Designing an antibody Fv against NusG

The surface this antibody covers on the transcription termination/antitermination protein NusG is a patch of loops, helix and strand where exposed aromatic side chains lie close to arginines. Every structure and every effect on binding described here comes from computational prediction, with no laboratory test behind it.

The target sequence is: MYKSYKKRWYVLQAFSGFEGRIAQSIREHVKLKKMEKLFGEVMVPSEEVIEIKAGQRKKSEYKFFPGYVLIQMIMNESSWHLVRSIPRVLGFIGGTPDRPLPITDQEVNTIINKLKQVGDKPRPKTLFEPGETVRVNDGPFSDFNGIVEEVDYEKNRLKVSVSIFGRSTPVELDFSQVKKN

The starting Fv is: VH: DVQLQESGPSLVKPSQTLSLTCSVTGDSITRGHWSWIRKFPGNRLEYMGYVYQLGNTGYNPSLKSRISITRDTSKNQYYLDLNSVTTEDTATYYCANIASGYWGQGTLVTVSA VL: DIVLTQSPATLSVTPGNSVSLSCRASQSVLDWLHWYQQKSHESPRLLIKFASESVSGIPSRFSGSGSGTDFTLSINSVETEDFGMYFCQQLAGEPITFGGGTKLEIK

Here is the predicted structure of the unmutated complex.
Amino acid sequence: MYKSYKKRWYVLQAFSGFEGRIAQSIREHVKLKKMEKLFGEVMVPSEEVIEIKAGQRKKSEYKFFPGYVLIQMIMNESSWHLVRSIPRVLGFIGGTPDRPLPITDQEVNTIINKLKQVGDKPRPKTLFEPGETVRVNDGPFSDFNGIVEEVDYEKNRLKVSVSIFGRSTPVELDFSQVKKN
Amino acid sequence: DVQLQESGPSLVKPSQTLSLTCSVTGDSITRGHWSWIRKFPGNRLEYMGYVYQLGNTGYNPSLKSRISITRDTSKNQYYLDLNSVTTEDTATYYCANIASGYWGQGTLVTVSA
Amino acid sequence: DIVLTQSPATLSVTPGNSVSLSCRASQSVLDWLHWYQQKSHESPRLLIKFASESVSGIPSRFSGSGSGTDFTLSINSVETEDFGMYFCQQLAGEPITFGGGTKLEIK
């Protein structure tokens, strides 16, 4: 098992739809097992979106990385086992199953700063096609490139495969969050 | 809203491969986990497995040697192949997204000579 | 596999009365347990998630409780539309498993 003497950020693969629940379960188990010194932040890269339907405001959550959870931890045998014991955690991303690779502080700080800066912005009208390369220009993953996989013109949404952590990551975005290259 | 619809043959002979299609509308199968579940006579439910982003799969160990779940993102469909079926595979087959709670209507597949 | 044992197998009730359905797990599933209703010729309908969390569109007469190995689905003032099959599902272990079901029928 790789041993780290300082907290680093890692990416967990999680069963989709349970990311928030998994994050909360990790926090609870860390407290229950008294392992707080080995763990830092646990976060799901998402934003709260207010939708207007039939004249009513409804809150919803839009996840930038569905199926992933970011976790700050000191990696050792006991912290690794705690995380892997959480239901519906499918594993760590990167490296090998027994030697997960952390992500850089710069990558994490970019994600965190974008989450803090999320807000409404004017949405230009742009036609997109599957297979087209785009750049994310709003949200916590701004300046990442991706390939359009699907376009929903009725809802003005895109499914984009973004290259993050050395892997293609599917992300659902509004037309206003991307720019053609 | 999301809708799932199973399709395929209602009768399959023993030793053949059972092949089913799930057509999804209202969401894209390029994200999330998309599952197959079956209900046997007598109301016993069995989780069979899922296909996930980039085509990764997870299968119930009891079926791992016989099951294959694949997808076609251009058609927004995913598929079940269950090899070497016996009469014990007679069941109602559902496609489902278990995190959202959306299930198809189910399709009865009978395995008999 | 984690075995979920539901009891009773059949529960007869007069509309207007309240009932409780039991689901017991062979090992702890924490609170990773869902409840489903399935009426004849219909697909399963999610009633309760994570042992006790409500689901949008489900009547408030349905509630869940428990954690670990012992779980209860409660239906206050059963209505005629509630008759059918009820299943629990655990999502803590691999594979995902279901209980054998409880049939709720009119007395």

Numbering runs sequentially along each chain rather than following an antibody scheme. Antibody residues are marked VH or VL, and unmarked residues belong to NusG.

In the starting model, VH H33, Y50 and I98 gather around F15, while VL W32, F50 and L91 pack against F18. VL D31 and E53 form salt bridges with R21, and CDR-L3 runs along R88. Each round tests a variant against the working design, the best one so far.

We begin with VH Y50W, which our model estimates leaves binding about the same. The CDR-H2 tyrosine packs on F15, and so does the tryptophan, while nearby VH Y52 loses its contact with Q13. Either aromatic ring seems able to serve here, and the larger one finds no new partner. The tyrosine stays.

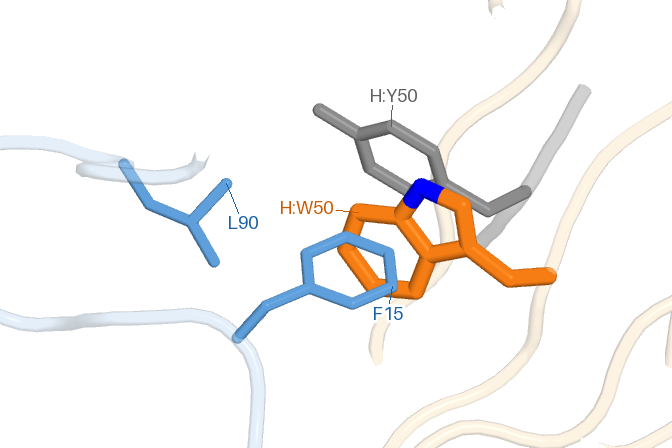
VH Y50W is shown with F15 and L90, with the old side chain in gray, the new one in orange and the target residues in blue. In every panel, a dashed line is a polar contact in that particular model; the text goes by what most predictions agree on, which may be fewer bonds.

VL F50W is predicted to be binding-neutral. In CDR-L2, the phenylalanine touches both F18 and R21, whereas the tryptophan keeps only R21. The pose shifts, so that VH H33 gives up its hydrogen bonds to S16 and packs on F18, while VH Q53 reaches S16 and VH L54 reaches E172. These gains and losses plausibly cancel, and the working design is unchanged.

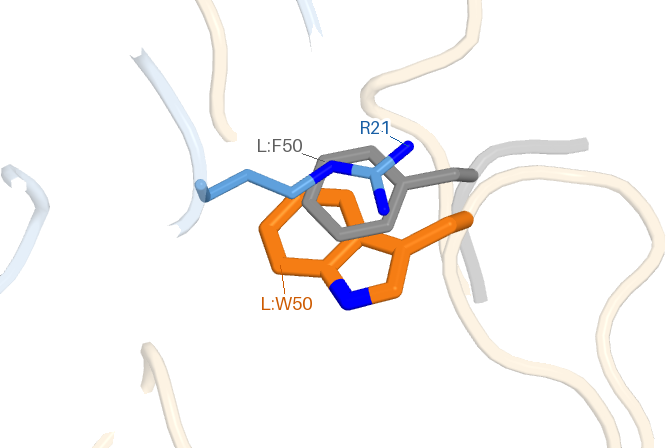
VL F50W is shown with R21, the old binder overlaid on the new pose.

With VH Y52P and A99V and VL W32G and L91S in place together, the target is predicted to be engaged far worse than by the working design. No reliable pose emerges, so we know only what the old side chains do. VH Y52 packs on Q13, VH A99 on G17 and F18, and VL L91 on F18, while VL W32 spans F18, R21, I22, P87 and R88. Glycine and serine would strip much of the nonpolar cover from F18, and proline could distort CDR-H2, but no single substitution can be blamed. All are discarded.

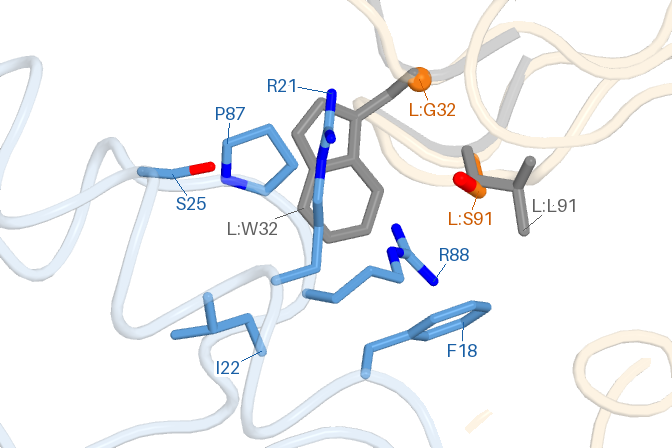
VL W32G and L91S are shown with F18, R21, P87 and R88, the variant overlaid on the earlier design's pose.

For VL W32L alone, the predicted verdict on binding is unfavorable. Leucine in this CDR-L1 position still reaches F18, R21 and P87, but not I22 or R88. VH A99 also slips from G17 and F18 to S16, and VL A92 leaves P87; new contacts between VH Q53 and Y68 do not make up the difference. The likely lesson is that a broad, flat indole can lie against both aromatic and arginine side chains in a way that leucine cannot. We keep the tryptophan.

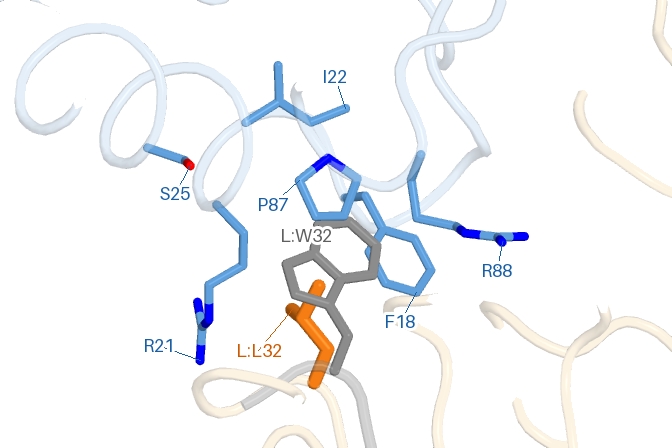
VL W32L is shown with F18, R21, I22, P87 and R88.

Against the working design, the VH H33T variant ranks about equally for predicted binding. The CDR-H1 histidine packs on F15 and S16 and hydrogen-bonds to both the side chain and backbone of S16. Threonine retains the F15 packing and the bond to the backbone. As the pose shifts, VH Q53 picks up a hydrogen bond to S16 and VH R31 leaves P66. The exchange looks even, and the histidine remains.

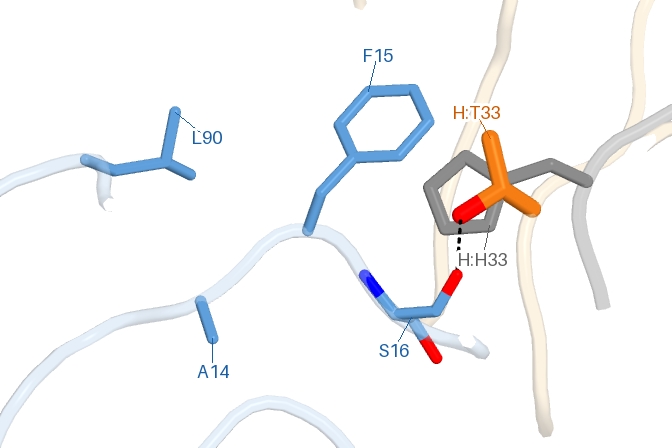
VH H33T is shown with A14, F15, S16 and L90.

Our model estimates that VL I96L diminishes binding. The CDR-L3 isoleucine packs against R88, but leucine only grazes it, and VH R31 again loses P66. The two side chains are isomers, so this is probably a matter of shape, with branching close to the backbone placing carbon where the arginine can rest on it. Isoleucine is retained.

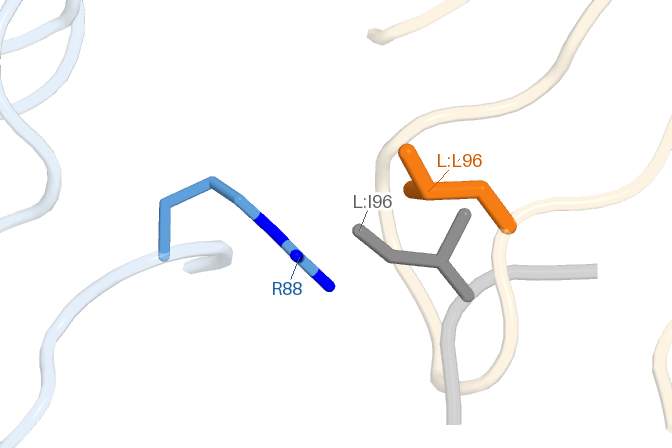
VL I96L is shown with R88.

VH L54W comes out as neutral for predicted binding. The leucine in CDR-H2 has no consistent partner, while tryptophan reaches K159, P170 and V171, and VH R31 loses its packing on P66. Added contact at this outlying site apparently buys little, so the substitution is not taken forward.

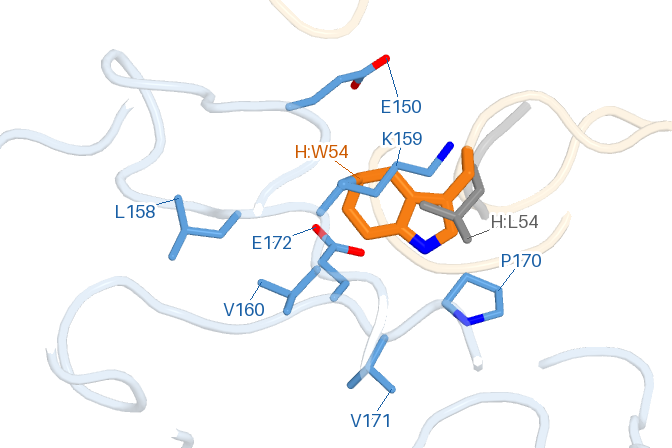
VH L54W is shown with K159, P170 and V171, the old binder overlaid on the new pose.

With VL L30E in place, the modelled Fv engages the target better than the working design does. This CDR-L1 position trades leucine's packing on P87 for a hydrogen bond from glutamate to H29, on the helix. A carboxylate is a good partner for histidine and may also suit the generally basic surroundings. The gain comes even though the salt bridge between VL E53 and R21 disappears, which suggests that this pair is dispensable. VL L30E enters the working design.

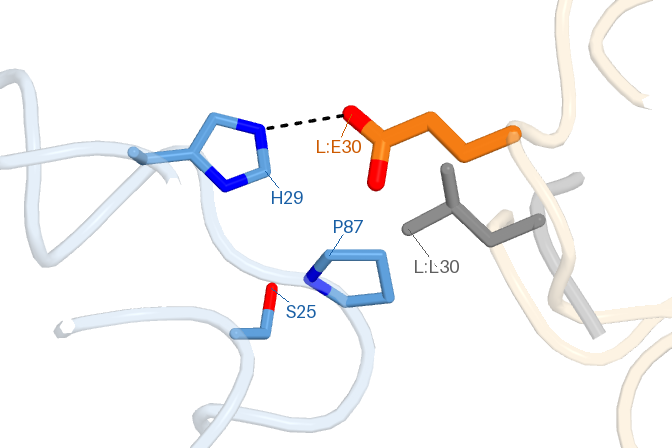
VL L30E is shown with S25, H29 and P87.

Turning to VL E94Y, the computed verdict on binding is unfavorable. The CDR-L3 glutamate forms a salt bridge with R88, whereas tyrosine makes only glancing contact with it. It seems that the bulky ring gives up the charge pairing without finding a useful fit of its own. The glutamate stays.

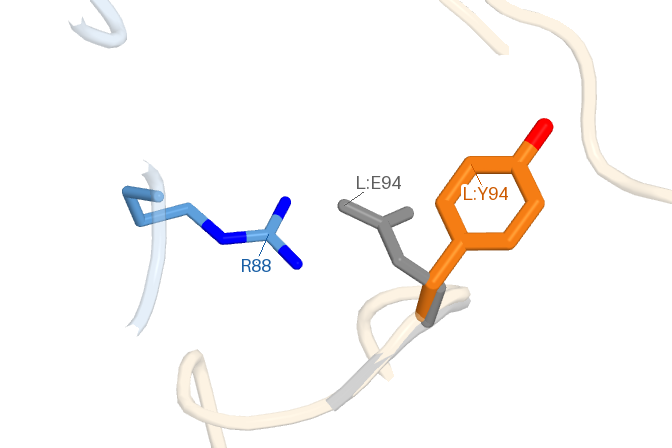
VL E94Y is shown with R88, the old binder overlaid on the new pose.

Benchmarked against the working design, which now carries VL E30, a repeat of VH H33T ranks higher for predicted binding. Threonine packs on F15 as histidine does, keeps the hydrogen bonds to the S16 side chain and backbone, and adds a bond to S16 through its own backbone. VH Y50 and Y52 now reach L90 and VH Q53 bonds to S16, although VL W32 loses I22 and VL A92 loses P87. The smaller residue may let VH settle closer, but since the same substitution is neutral in the starting design, the benefit appears to depend on context. This time we carry it forward.

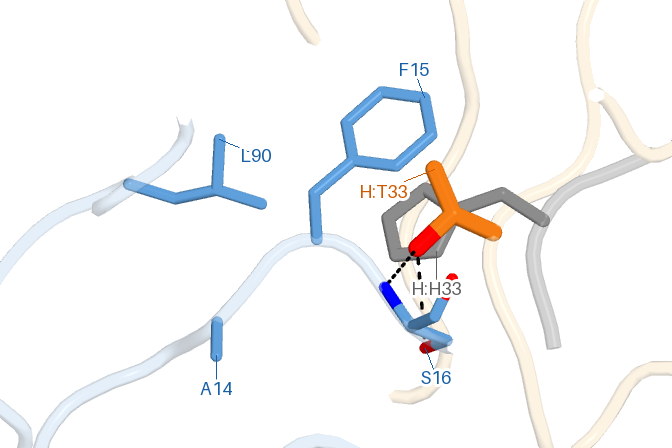
VH H33T is shown in the VL E30 background with A14, F15, S16 and L90.

The next round combines VH Y52N and L54N with VL A92F and P95L, and our model estimates that the set boosts binding. Going in, VH Y52 packs on Q13 and L90 and bonds to the G67 backbone, and VH L54 packs on Y68. The asparagines instead form hydrogen bonds, VH N52 to the A14 backbone and VH N54 to Q13, as suits short amides facing a polar stretch of strand. VL F92 packs on P87, which alanine only brushes, and aromatic rings often stack well on proline. VL L95 just grazes R88, where the proline has no steady contact.

Elsewhere, VH R31 gains contacts with Y62 and a backbone hydrogen bond to S16. VH T33 and Q53 lose their bonds to the S16 side chain, and VL E94 loses its salt bridge with R88. The credit cannot be divided among the four substitutions, and all of them join the working design.

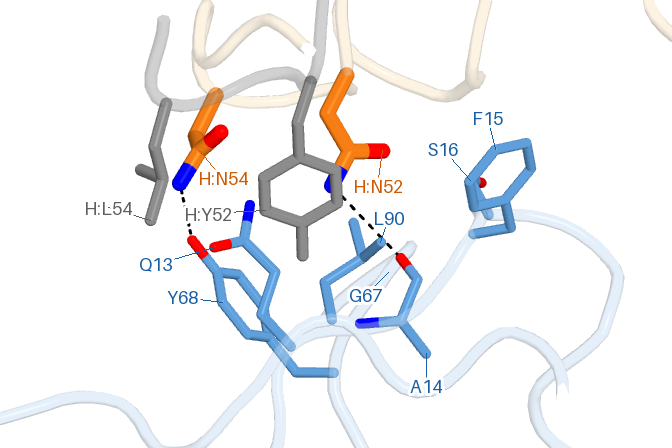
VH Y52N and L54N are shown with Q13, A14, G67, Y68 and L90.

The combination of VH T33R, Y50L and A99I with VL L95D is a large predicted loss for binding. The model cannot place this variant with any certainty. In the working design, VH T33 sits against F15 and S16, VH Y50 against F15 and L90, and VH A99 against G17 and F18, while VL L95 is marginal. Arginine and isoleucine may crowd places held by small residues, and leucine removes a ring beside F15, but the individual effects are unresolved. The set is dropped.

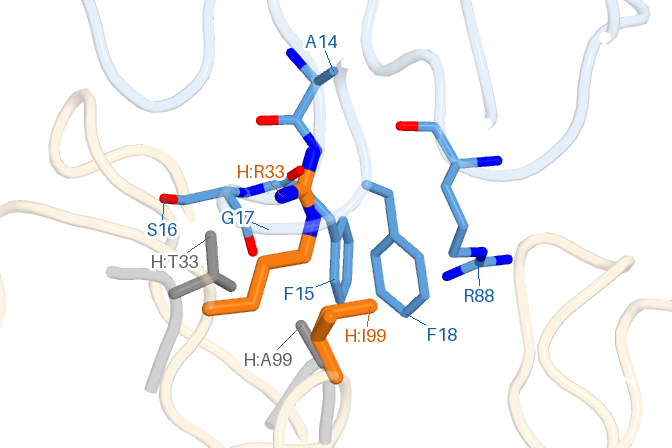
VH T33R and A99I are shown with F15, S16, G17 and F18, the variant overlaid on the earlier design's pose.

With VL E94T in place, predicted engagement is about as good as with the working design. By now the glutamate holds R88 through a backbone hydrogen bond, which threonine preserves, although VH N52 loses its bond to A14. The charge therefore seems unnecessary in this setting, and the earlier tyrosine result may owe something to bulk as well. We keep the glutamate.

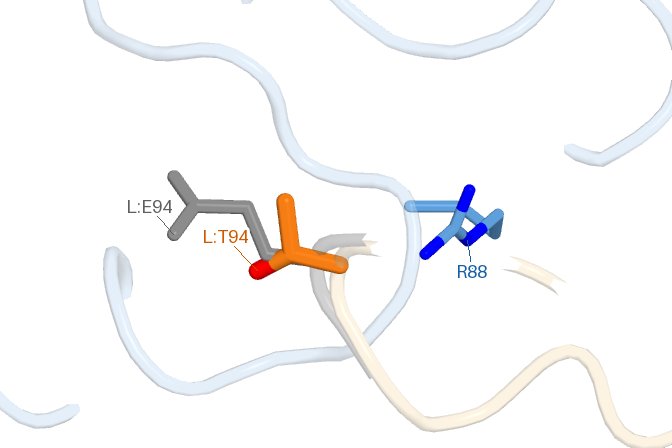
VL E94T is shown with R88.

Looking at VL G93D, the predicted verdict on binding is neutral. Glycine and aspartate make the same backbone hydrogen bond to R88, and the added carboxylate forms no salt bridge. This position too seems to work through its main chain, and the glycine stays.

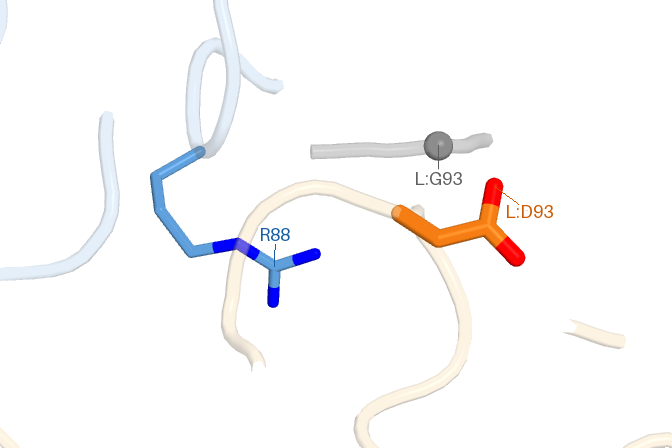
VL G93D is shown with R88.

The best design overall thus carries VH H33T, Y52N and L54N and VL L30E, A92F and P95L. It ranks far above the starting Fv for predicted binding, and its interface is modelled with confidence.

Its sequence is: VH: DVQLQESGPSLVKPSQTLSLTCSVTGDSITRGTWSWIRKFPGNRLEYMGYVNQNGNTGYNPSLKSRISITRDTSKNQYYLDLNSVTTEDTATYYCANIASGYWGQGTLVTVSA VL: DIVLTQSPATLSVTPGNSVSLSCRASQSVEDWLHWYQQKSHESPRLLIKFASESVSGIPSRFSGSGSGTDFTLSINSVETEDFGMYFCQQLFGELITFGGGTKLEIK

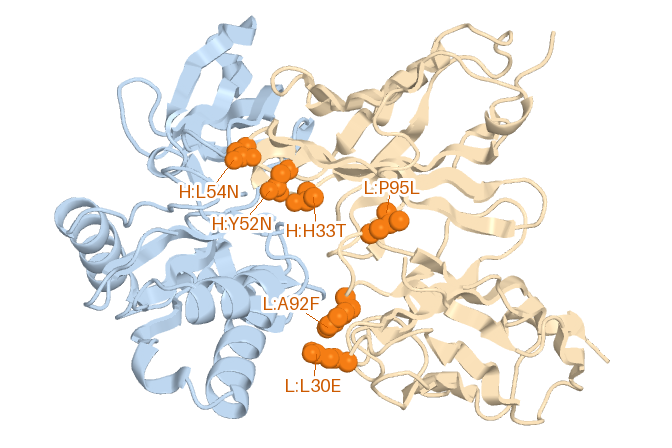
The whole final complex is shown with NusG in pale blue, the Fv in pale orange and the side chains that differ from the start as orange spheres.

For this face of NusG, the predictions favor nonpolar cover over F15 and F18. That means an aromatic residue at VH 50, tryptophan at VL 32, and support from VH I98 and A99 and VL F50 and L91. Around this core they favor a small hydroxyl side chain at VH 33 beside S16, glutamate at VL 30 for H29, and the retained VL D31 opposite R21. R88 is best met by the backbone of VL 91, 93 and 94, with isoleucine packing from VL 96. Asparagines at VH 52 and 54 and phenylalanine at VL 92 are favored too, though only as part of a set that includes VL L95.

The predictions argue against shrinking VL W32, swapping VL I96 for leucine, putting tyrosine at VL 94, or remodelling several of the residues around F15 and F18 at once. Tryptophan at VH 50, VH 54 or VL 50, and another acid at VL 93, bring no expected gain.